Biochemist: A tryptophan stands among the aromatic side chains of this binding site. What protein is it part of?

Structural biologist: A thioredoxin family protein from Pseudomonadota. Every structure and effect on binding here is a computational prediction, and none is measured.

Biochemist: The target sequence is MPLKQFLSTPLLVLFLWSYAGVANAAELLVVEQPNCPYCDRFHAEIAPAYPNTVEGRRAPLRIVQLGDPIENIKPATVTPTFILVDNNQEVDRLVGYPGDDYFWFLIGEMLQKLPQ

The starting minibinder is DADDESEEEIKEKFVRPMYDLIRQQAAGGEVGPDIGNITIAELRELAKPEFKKFVPEYRRRKRRLAALAAAQ

Computed backbone of the complex, before any changes:
């Protein structure tokens, strides 16, 4: 009775399906500091709605403080700075905050640089 | 109506945000002196290619927002 044929096919298929389902999204890092008027504007104008947008689901926000080391990422010098990260590598960045409508355009342009 | 604003009205609306962004970058040493010392008049001319990309996206977003509001 060859039991080997019975065990290999179903487990392999289920394992591949599970692995494919856990792929991580990119991240949008927001480099901030205390007493930052442009950061305050971003948090008033963009941040509340951002998670519920196509952009926000593609690249969820992660807040970091100015001066905190980030692996493989050149330090920011301006707050806020928005850094698009995929597979632990910087894809692009937006230095500064230009207000609501122009922010959405620039983030959209950055997201187009992601592979798939 | 998402198309109420003319292309020139949209362009003028966003020259100041672009300039403000450059001022932030210049204050942090992120741009060289040629860009860091740009005037708004110079920026208006240099921003034309960026603006050609921006206008259709701006209108698309405004149309989406208007459609959501009308559905309320």
């Amino acid at each position: 009775m060859p039991l080997k044929q019975f065990l290999s096919t179903p487990l392999l298929v289920l394992f591949l399906w599970s692995y494919a389902g856990v792929a991580n999204a990119a991240e949008l890092l927001v480099v901030e500091q205390p007493n930052c008027p442009y950061c305050d504007r971003f948090h008033a104008e963009i941040a509340p709605a951002y998670p519920n947008t196509v952009e926000g689901r593609r690249a969820p926000l992660r807040i970091v403080q100015l001066g905190d080391p980030i692996e493989n990422i050149k330090p920011a010098t301006v707050t806020p700075t928005f850094i698009l990260v995929d597979n632990n590598q910087e894809v692009d960045r937006l230095v500064g905050y230009p207000g609501d409508d122009y922010f959405w355009f620039l983030i959209g342009e950055m997201l187009q640089k992601l592979p798939q | 109506d998402a198309d109420d604003e003319s292309e020139e009205e949209i362009k003028e609306k966003f020259v100041r945000p672009m300039y403000d962004l450059i001022r932030q970058q210049a204050a942090g040493g992120e741009v060289g002196p040629d860009i860091g010392n740009i005037t708004i008049a110079e920026l208006r001319e240099l921003a034309k290619p960026e603006f050609k990309k921006f206008v259709p996206e701006y209108r698309r977003r405004k149309r989406r927002l208007a459609a959501l509001a009308a559905a309320q």

How do they meet?

Structural biologist: The binder's first helix lies along the target's strand and loop from Leu94 to Pro98. Its third helix faces a target helix carrying that tryptophan, Trp104, along with Tyr102, Phe105 and the acidic Asp101 and Glu109.

Biochemist: Take the binder's phenylalanine 14 to arginine, leucine 21 to glutamate and glutamate 50 to methionine.

Structural biologist: That mutant is predicted to bind far worse, with no reliable placement. In the starting design, Phe14 rests against the target's Asp101 and Tyr102, Leu21 covers Leu94 and Gly96 through Pro98, and Glu50 hydrogen-bonds to Tyr102. Burying new charges is probably costly, though the effects can't be separated.

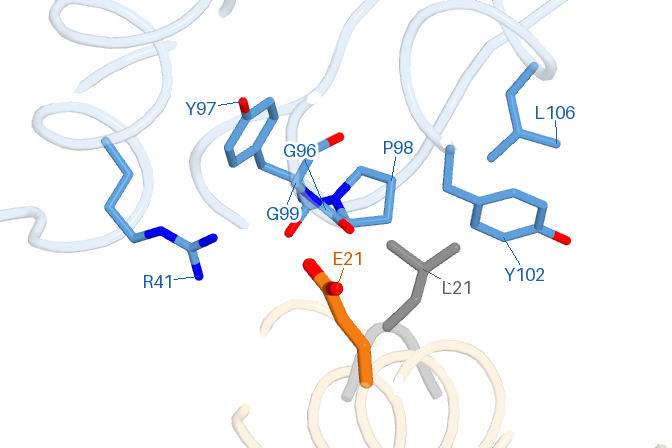
Leucine 21 to glutamate, overlaid on the earlier pose near Pro98 and Tyr102, with the old side chain gray, the new orange and target residues blue. Each close-up shows one of several predicted models, with close polar atoms joined by dashes; the discussion ignores those that don't recur across predictions.

Biochemist: In the third helix, what about lysine 53 to proline, phenylalanine 54 to leucine and arginine 61 to proline?

Structural biologist: They come out far behind in the prediction, and the pose is uncertain. The original residues touch the target's Tyr102, Trp104, Phe105 and Glu109. Prolines also interrupt backbone hydrogen bonding, so the helix itself may suffer.

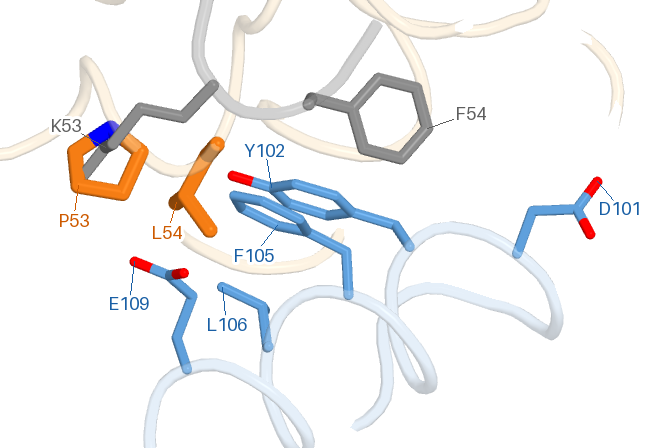
Phenylalanine 54 to leucine and lysine 53 to proline, overlaid on the earlier pose beside Tyr102, Phe105 and Glu109.

Biochemist: Glutamine 25 to tyrosine, in the first helix?

Structural biologist: It is predicted to impair binding severely, leaving no trustworthy pose. Gln25 lies against the target's Val95 and hydrogen-bonds to its backbone, a fit that a bulky ring probably can't reproduce.

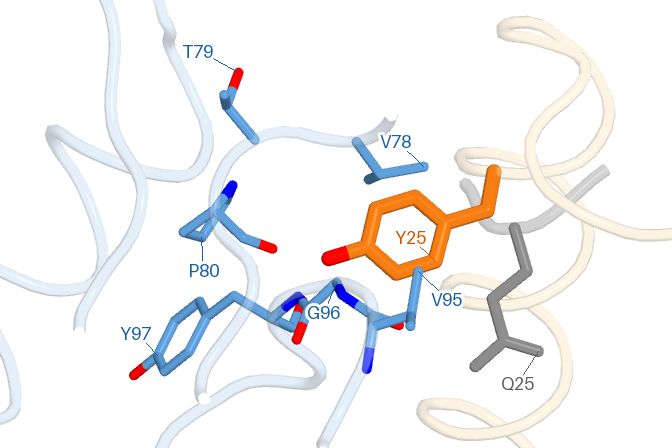
Glutamine 25 to tyrosine, overlaid on the earlier pose near Val95 and Gly96.

Biochemist: Glutamate 57 to lysine, in the third helix?

Structural biologist: It comes out about level in the prediction. Lysine keeps glutamate's contact with the target's Phe105 and adds a salt bridge to Glu109. Exposed salt bridges compete with water, which may explain the lack of benefit.

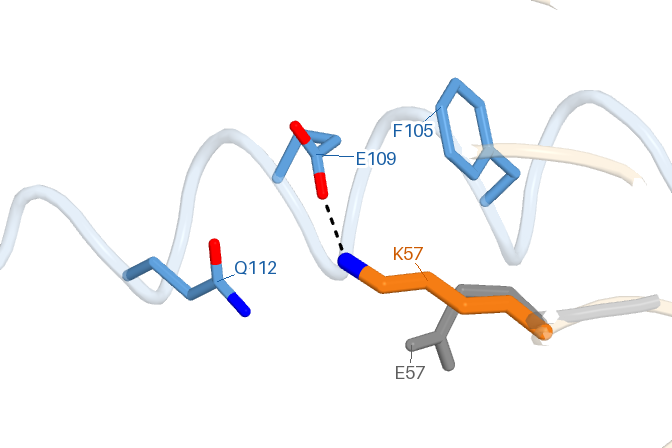
Glutamate 57 to lysine, with Phe105 and Glu109.

Biochemist: Arginine 61 to glutamate, a turn further along?

Structural biologist: That is predicted to bind much more weakly. Arg61 pairs with the target's Glu55 and leans on Trp104, whereas glutamate finds no lasting partner. The binder's Lys53 and Glu57 also lose their hold on Phe105. This acidic neighborhood seems to want a positive charge.

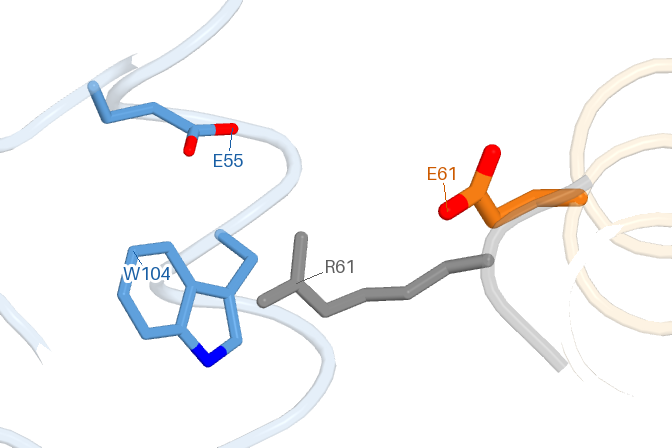
Arginine 61 to glutamate, with Glu55 and Trp104.

Biochemist: Proline 17 to lysine, leucine 21 to glutamate and phenylalanine 54 to leucine?

Structural biologist: The trio is predicted to bind far worse, and no convincing complex emerges. Pro17, in the first helix, only grazes the target's Pro98, so I suspect the disturbed hydrophobic packing of Leu21 and Phe54 more.

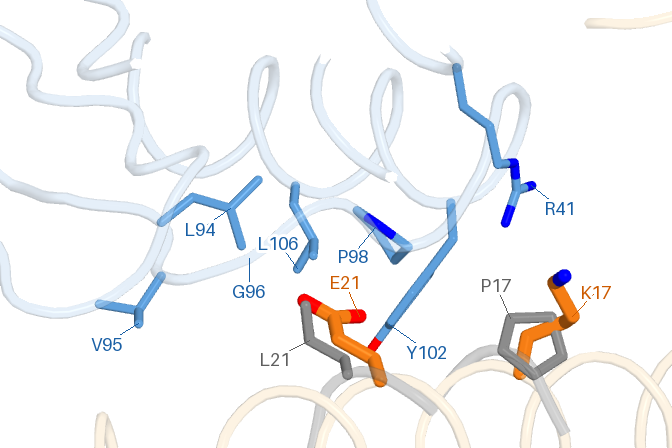
Leucine 21 to glutamate and proline 17 to lysine, overlaid on the earlier pose around Pro98 and Tyr102.

Biochemist: Leucine 21 to alanine, glycine 28 to glutamate and phenylalanine 54 to leucine?

Structural biologist: This mutant comes out far behind in the prediction, without a dependable pose. Both hydrophobic side chains shrink, and the first helix's Gly28, whose backbone hydrogen-bonds to the target's Thr77, acquires a charged one. Any of these could contribute.

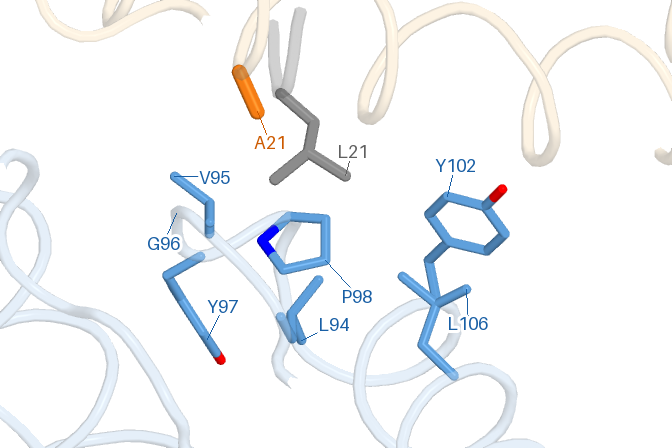
Leucine 21 to alanine, overlaid on the earlier pose beside Leu94 through Pro98.

Biochemist: Glutamine 24 to isoleucine, glutamate 50 to tryptophan and glutamate 57 to leucine?

Structural biologist: They are predicted to impair binding greatly, and the placement is unresolved. Gln24, in the first helix, touches the target's Tyr38 and Gly96 and hydrogen-bonds to the Tyr97 backbone, a bond isoleucine's side chain can't make. Both glutamates border Phe105, where tryptophan might be too large.

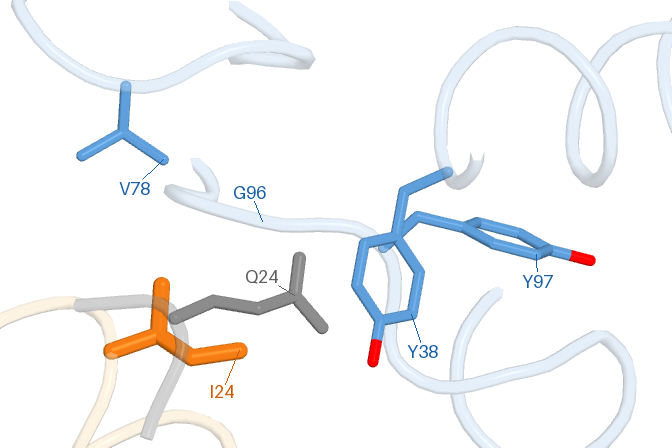
Glutamine 24 to isoleucine, with Tyr38, Gly96 and Tyr97.

Biochemist: Lysine 62 to tyrosine, in the third helix?

Structural biologist: It is predicted to bind far more weakly, with no credible pose. Lys62 forms a salt bridge to the target's Asp101, and a neutral ring can't supply that presumably important charge.

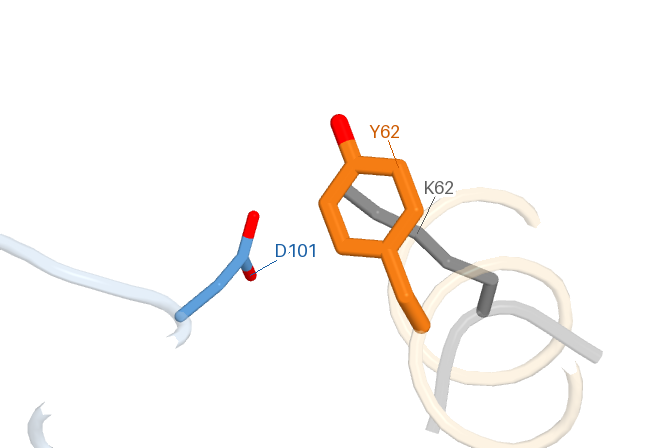
Lysine 62 to tyrosine, overlaid on the earlier pose beside Asp101.

Biochemist: Phenylalanine 54 to glutamine?

Structural biologist: That is predicted to bind much worse. Phe54 spans the target's Tyr102 and Phe105, but glutamine reaches only Phe105, and the binder's Glu50 slips off that ring too. A polar amide seems a poor substitute among aromatics.

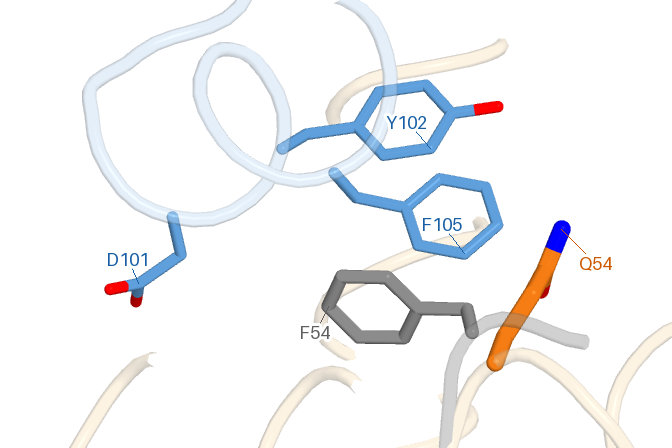
Phenylalanine 54 to glutamine, with Tyr102 and Phe105.

Biochemist: Glutamate 57 to phenylalanine?

Structural biologist: It is predicted to improve binding and becomes the current lead. Glutamate touches only the target's Phe105, while the new ring also reaches Trp104, plausibly burying more nonpolar surface. The binder's Arg61 trades Glu55 for Asp100 and Asp101, although Phe14 loses Tyr102.

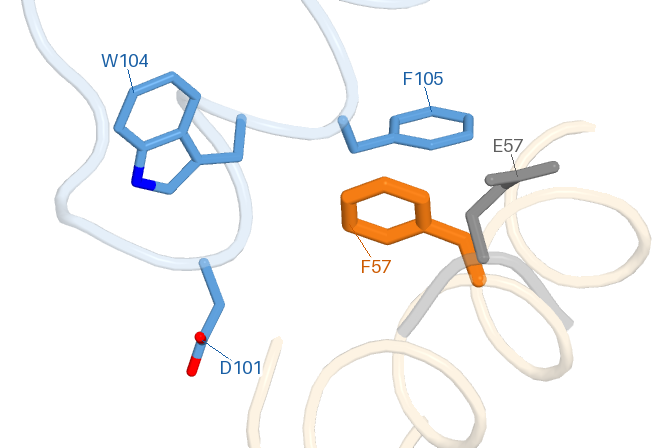
Glutamate 57 to phenylalanine, with Trp104 and Phe105.

Biochemist: On that lead, the neighboring tyrosine 58 to aspartate?

Structural biologist: It comes out behind in the prediction. Tyr58 rests on the target's Asp101, so aspartate puts like charges together. Repulsion and lost packing probably outweigh the contacts that the binder's Phe14 and Pro17 gain with Tyr102.

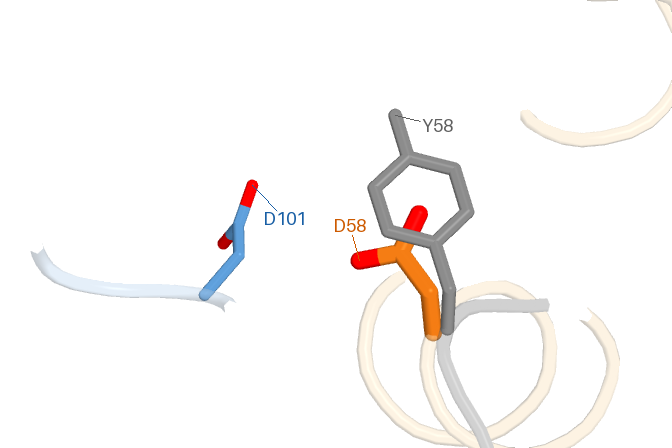
Tyrosine 58 to aspartate, with Asp101.

Biochemist: Methionine 18 to tyrosine, leucine 21 to arginine and tyrosine 58 to lysine?

Structural biologist: The combination is predicted to bind far worse. Tyr18, in the first helix, only brushes the target's Tyr102, where methionine nestles. Arg21 leaves Gly96 through Pro98 for Tyr102 and Leu106, and Gln24 loses Tyr38 and Gly96. Lys58 does pair with Asp101, but that apparently can't make up for weaker coverage of the loop.

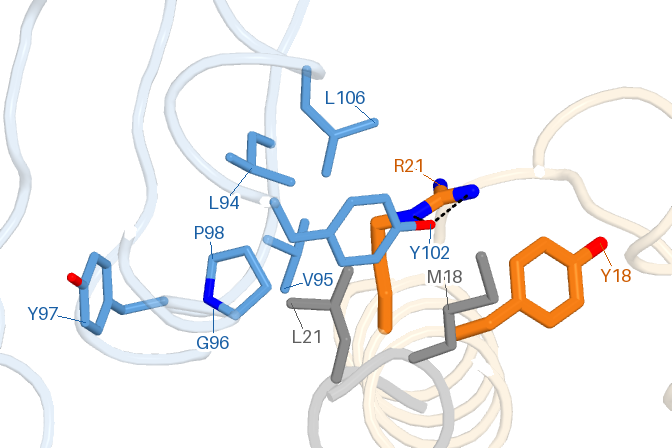
Leucine 21 to arginine and methionine 18 to tyrosine, with Pro98, Tyr102 and Leu106.

Biochemist: Arginine 61 to tyrosine?

Structural biologist: It is predicted to impair binding badly, and the pose becomes doubtful. A ring might suit the target's Trp104, but it can't replace arginine's salt bridges to Asp100 and Asp101. As with glutamate, the missing positive charge is the likely cause.

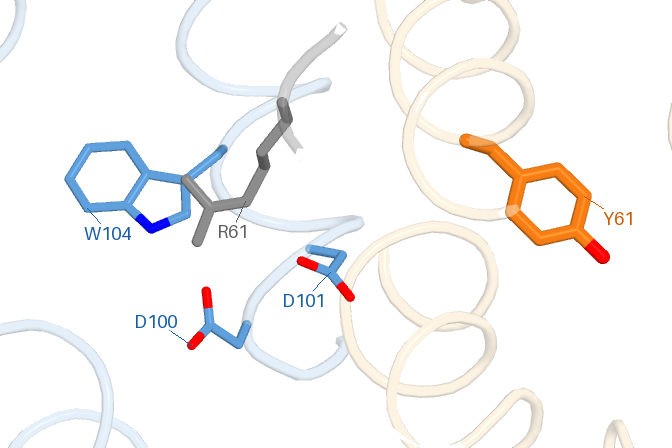
Arginine 61 to tyrosine, overlaid on the earlier pose near Asp100, Asp101 and Trp104.

Biochemist: Proline 17 to alanine, tyrosine 19 to histidine and glutamate 50 to isoleucine?

Structural biologist: This mutant is predicted to bind more tightly and becomes the current lead, retaining Phe57. Ala17 settles against the target's Tyr102, while position 19 stays off the interface. Ile50 keeps Phe105 but gives up glutamate's hold on Tyr102. The binder's Phe14 shifts from Asp101 to Tyr102 and Phe105, and Met18 gains Leu106, though Leu21 loses Leu94. A more regular first helix and better nonpolar packing may both help, but no mutation can be credited alone.

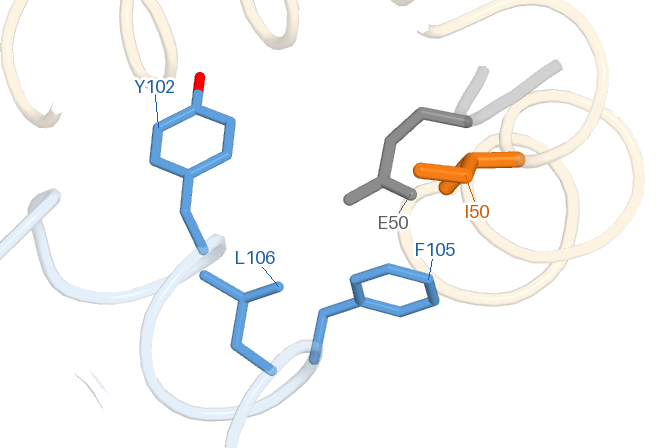
Glutamate 50 to isoleucine, with Tyr102, Phe105 and Leu106.

Biochemist: From there, alanine 2 to proline, alanine 17 to serine and phenylalanine 57 to lysine?

Structural biologist: They come out far behind in the prediction. Ser17 adds a hydrogen bond to the target's Pro98 backbone, but Lys57 exchanges Trp104 for a salt bridge to Glu109. The binder's Arg61 loses Asp100, and Met18 loses Leu106. Position 2, in a loop, has no steady contact either way.

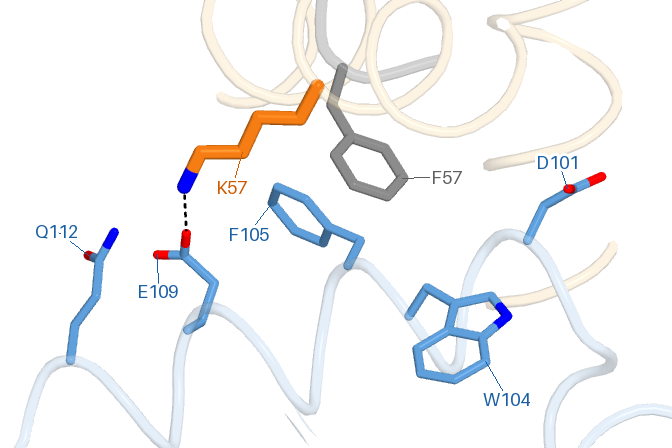
Phenylalanine 57 to lysine, with Trp104, Phe105 and Glu109.

Biochemist: Phenylalanine 14 to methionine, again with alanine 17 to serine and phenylalanine 57 to lysine?

Structural biologist: That is predicted to bind worse. Met14 keeps the target's Tyr102 but misses Phe105, while Ser17 and Lys57 behave as before. The contacts don't clearly explain why this drop is smaller.

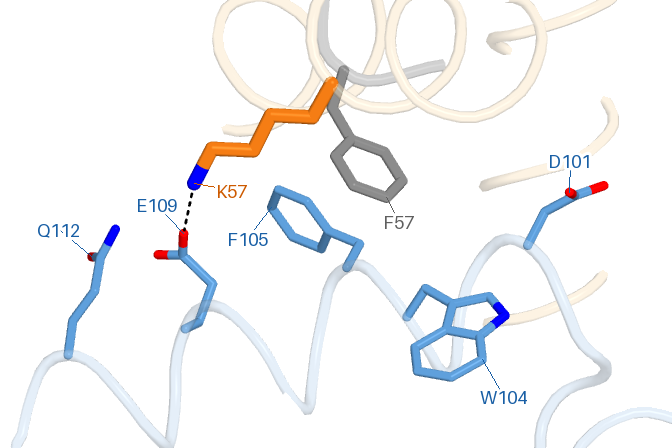
Phenylalanine 57 to lysine, near Asp101, Trp104 and Phe105.

Biochemist: And phenylalanine 57 to lysine by itself?

Structural biologist: It is predicted to bind more weakly. Lysine keeps the target's Phe105 and pairs with Glu109, but leaves Trp104. Since lysine merely matches glutamate here, aromatic packing appears to matter more than either charge.

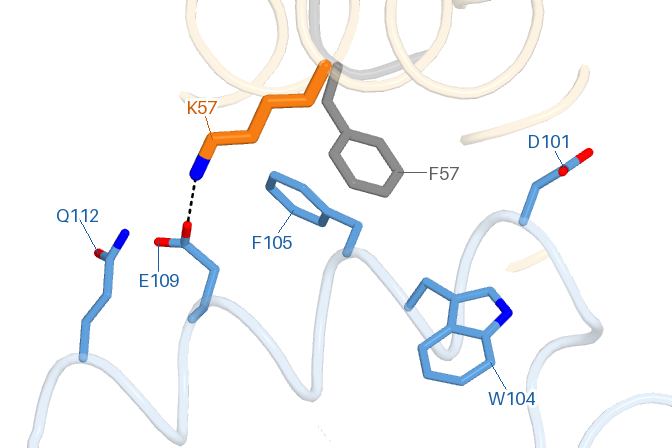
Phenylalanine 57 to lysine, beside Trp104, Phe105 and Glu109.

Biochemist: Lysine 53 to arginine?

Structural biologist: It is predicted to bind about as well, so the current lead stays. Both side chains lie on the target's Phe105 and pair with Glu109. Arginine adds packing against Glu109, while the binder's Met18 loses Tyr102. Either long, positive side chain seems adequate.

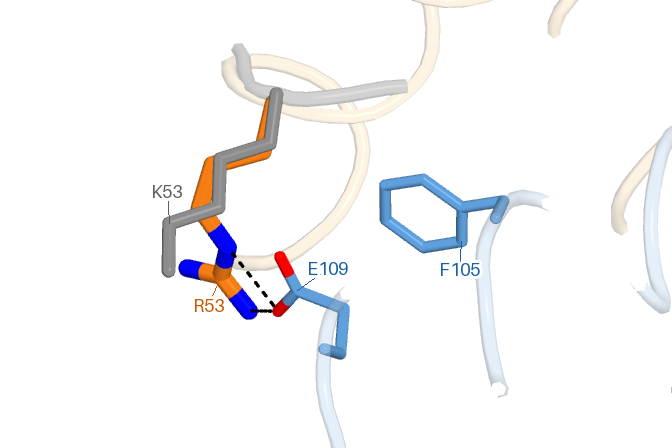
Lysine 53 to arginine, with Phe105 and Glu109.

Biochemist: Which design is best overall?

Structural biologist: The current lead, carrying proline 17 to alanine, tyrosine 19 to histidine, glutamate 50 to isoleucine and glutamate 57 to phenylalanine. It is predicted to bind far better than the start, with a confidently modelled interface.

Its sequence is DADDESEEEIKEKFVRAMHDLIRQQAAGGEVGPDIGNITIAELRELAKPIFKKFVPFYRRRKRRLAALAAAQ

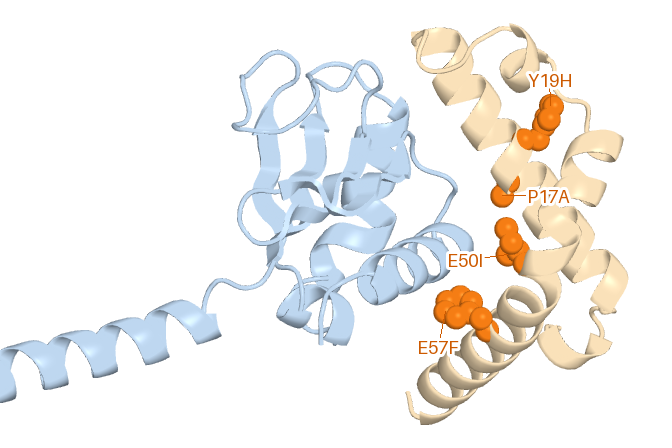
The final complex, with the target pale blue, the binder pale orange and the mutated side chains as orange spheres.

Biochemist: So what does this target want from a binder?

Structural biologist: The predictions favor nonpolar cover for its Tyr102, Trp104 and Phe105, most clearly from the binder's Phe54 and Phe57. Phe14, Ala17, Met18 and Ile50 complete that patch and Leu21 covers the adjacent loop, though these are only changed in combinations. Gln25, and probably Gln24, suit the target's backbone at Val95 and Tyr97 by hydrogen bonding.

Around the acidic rim, the predictions favor Arg61 and Lys62, with lysine or arginine at 53. They disfavor acids at 58 or 61, tyrosine at 25, 61 or 62, and giving up the ring at 54 or 57. Less certainly, they also argue against a charge at 21 and prolines in the third helix.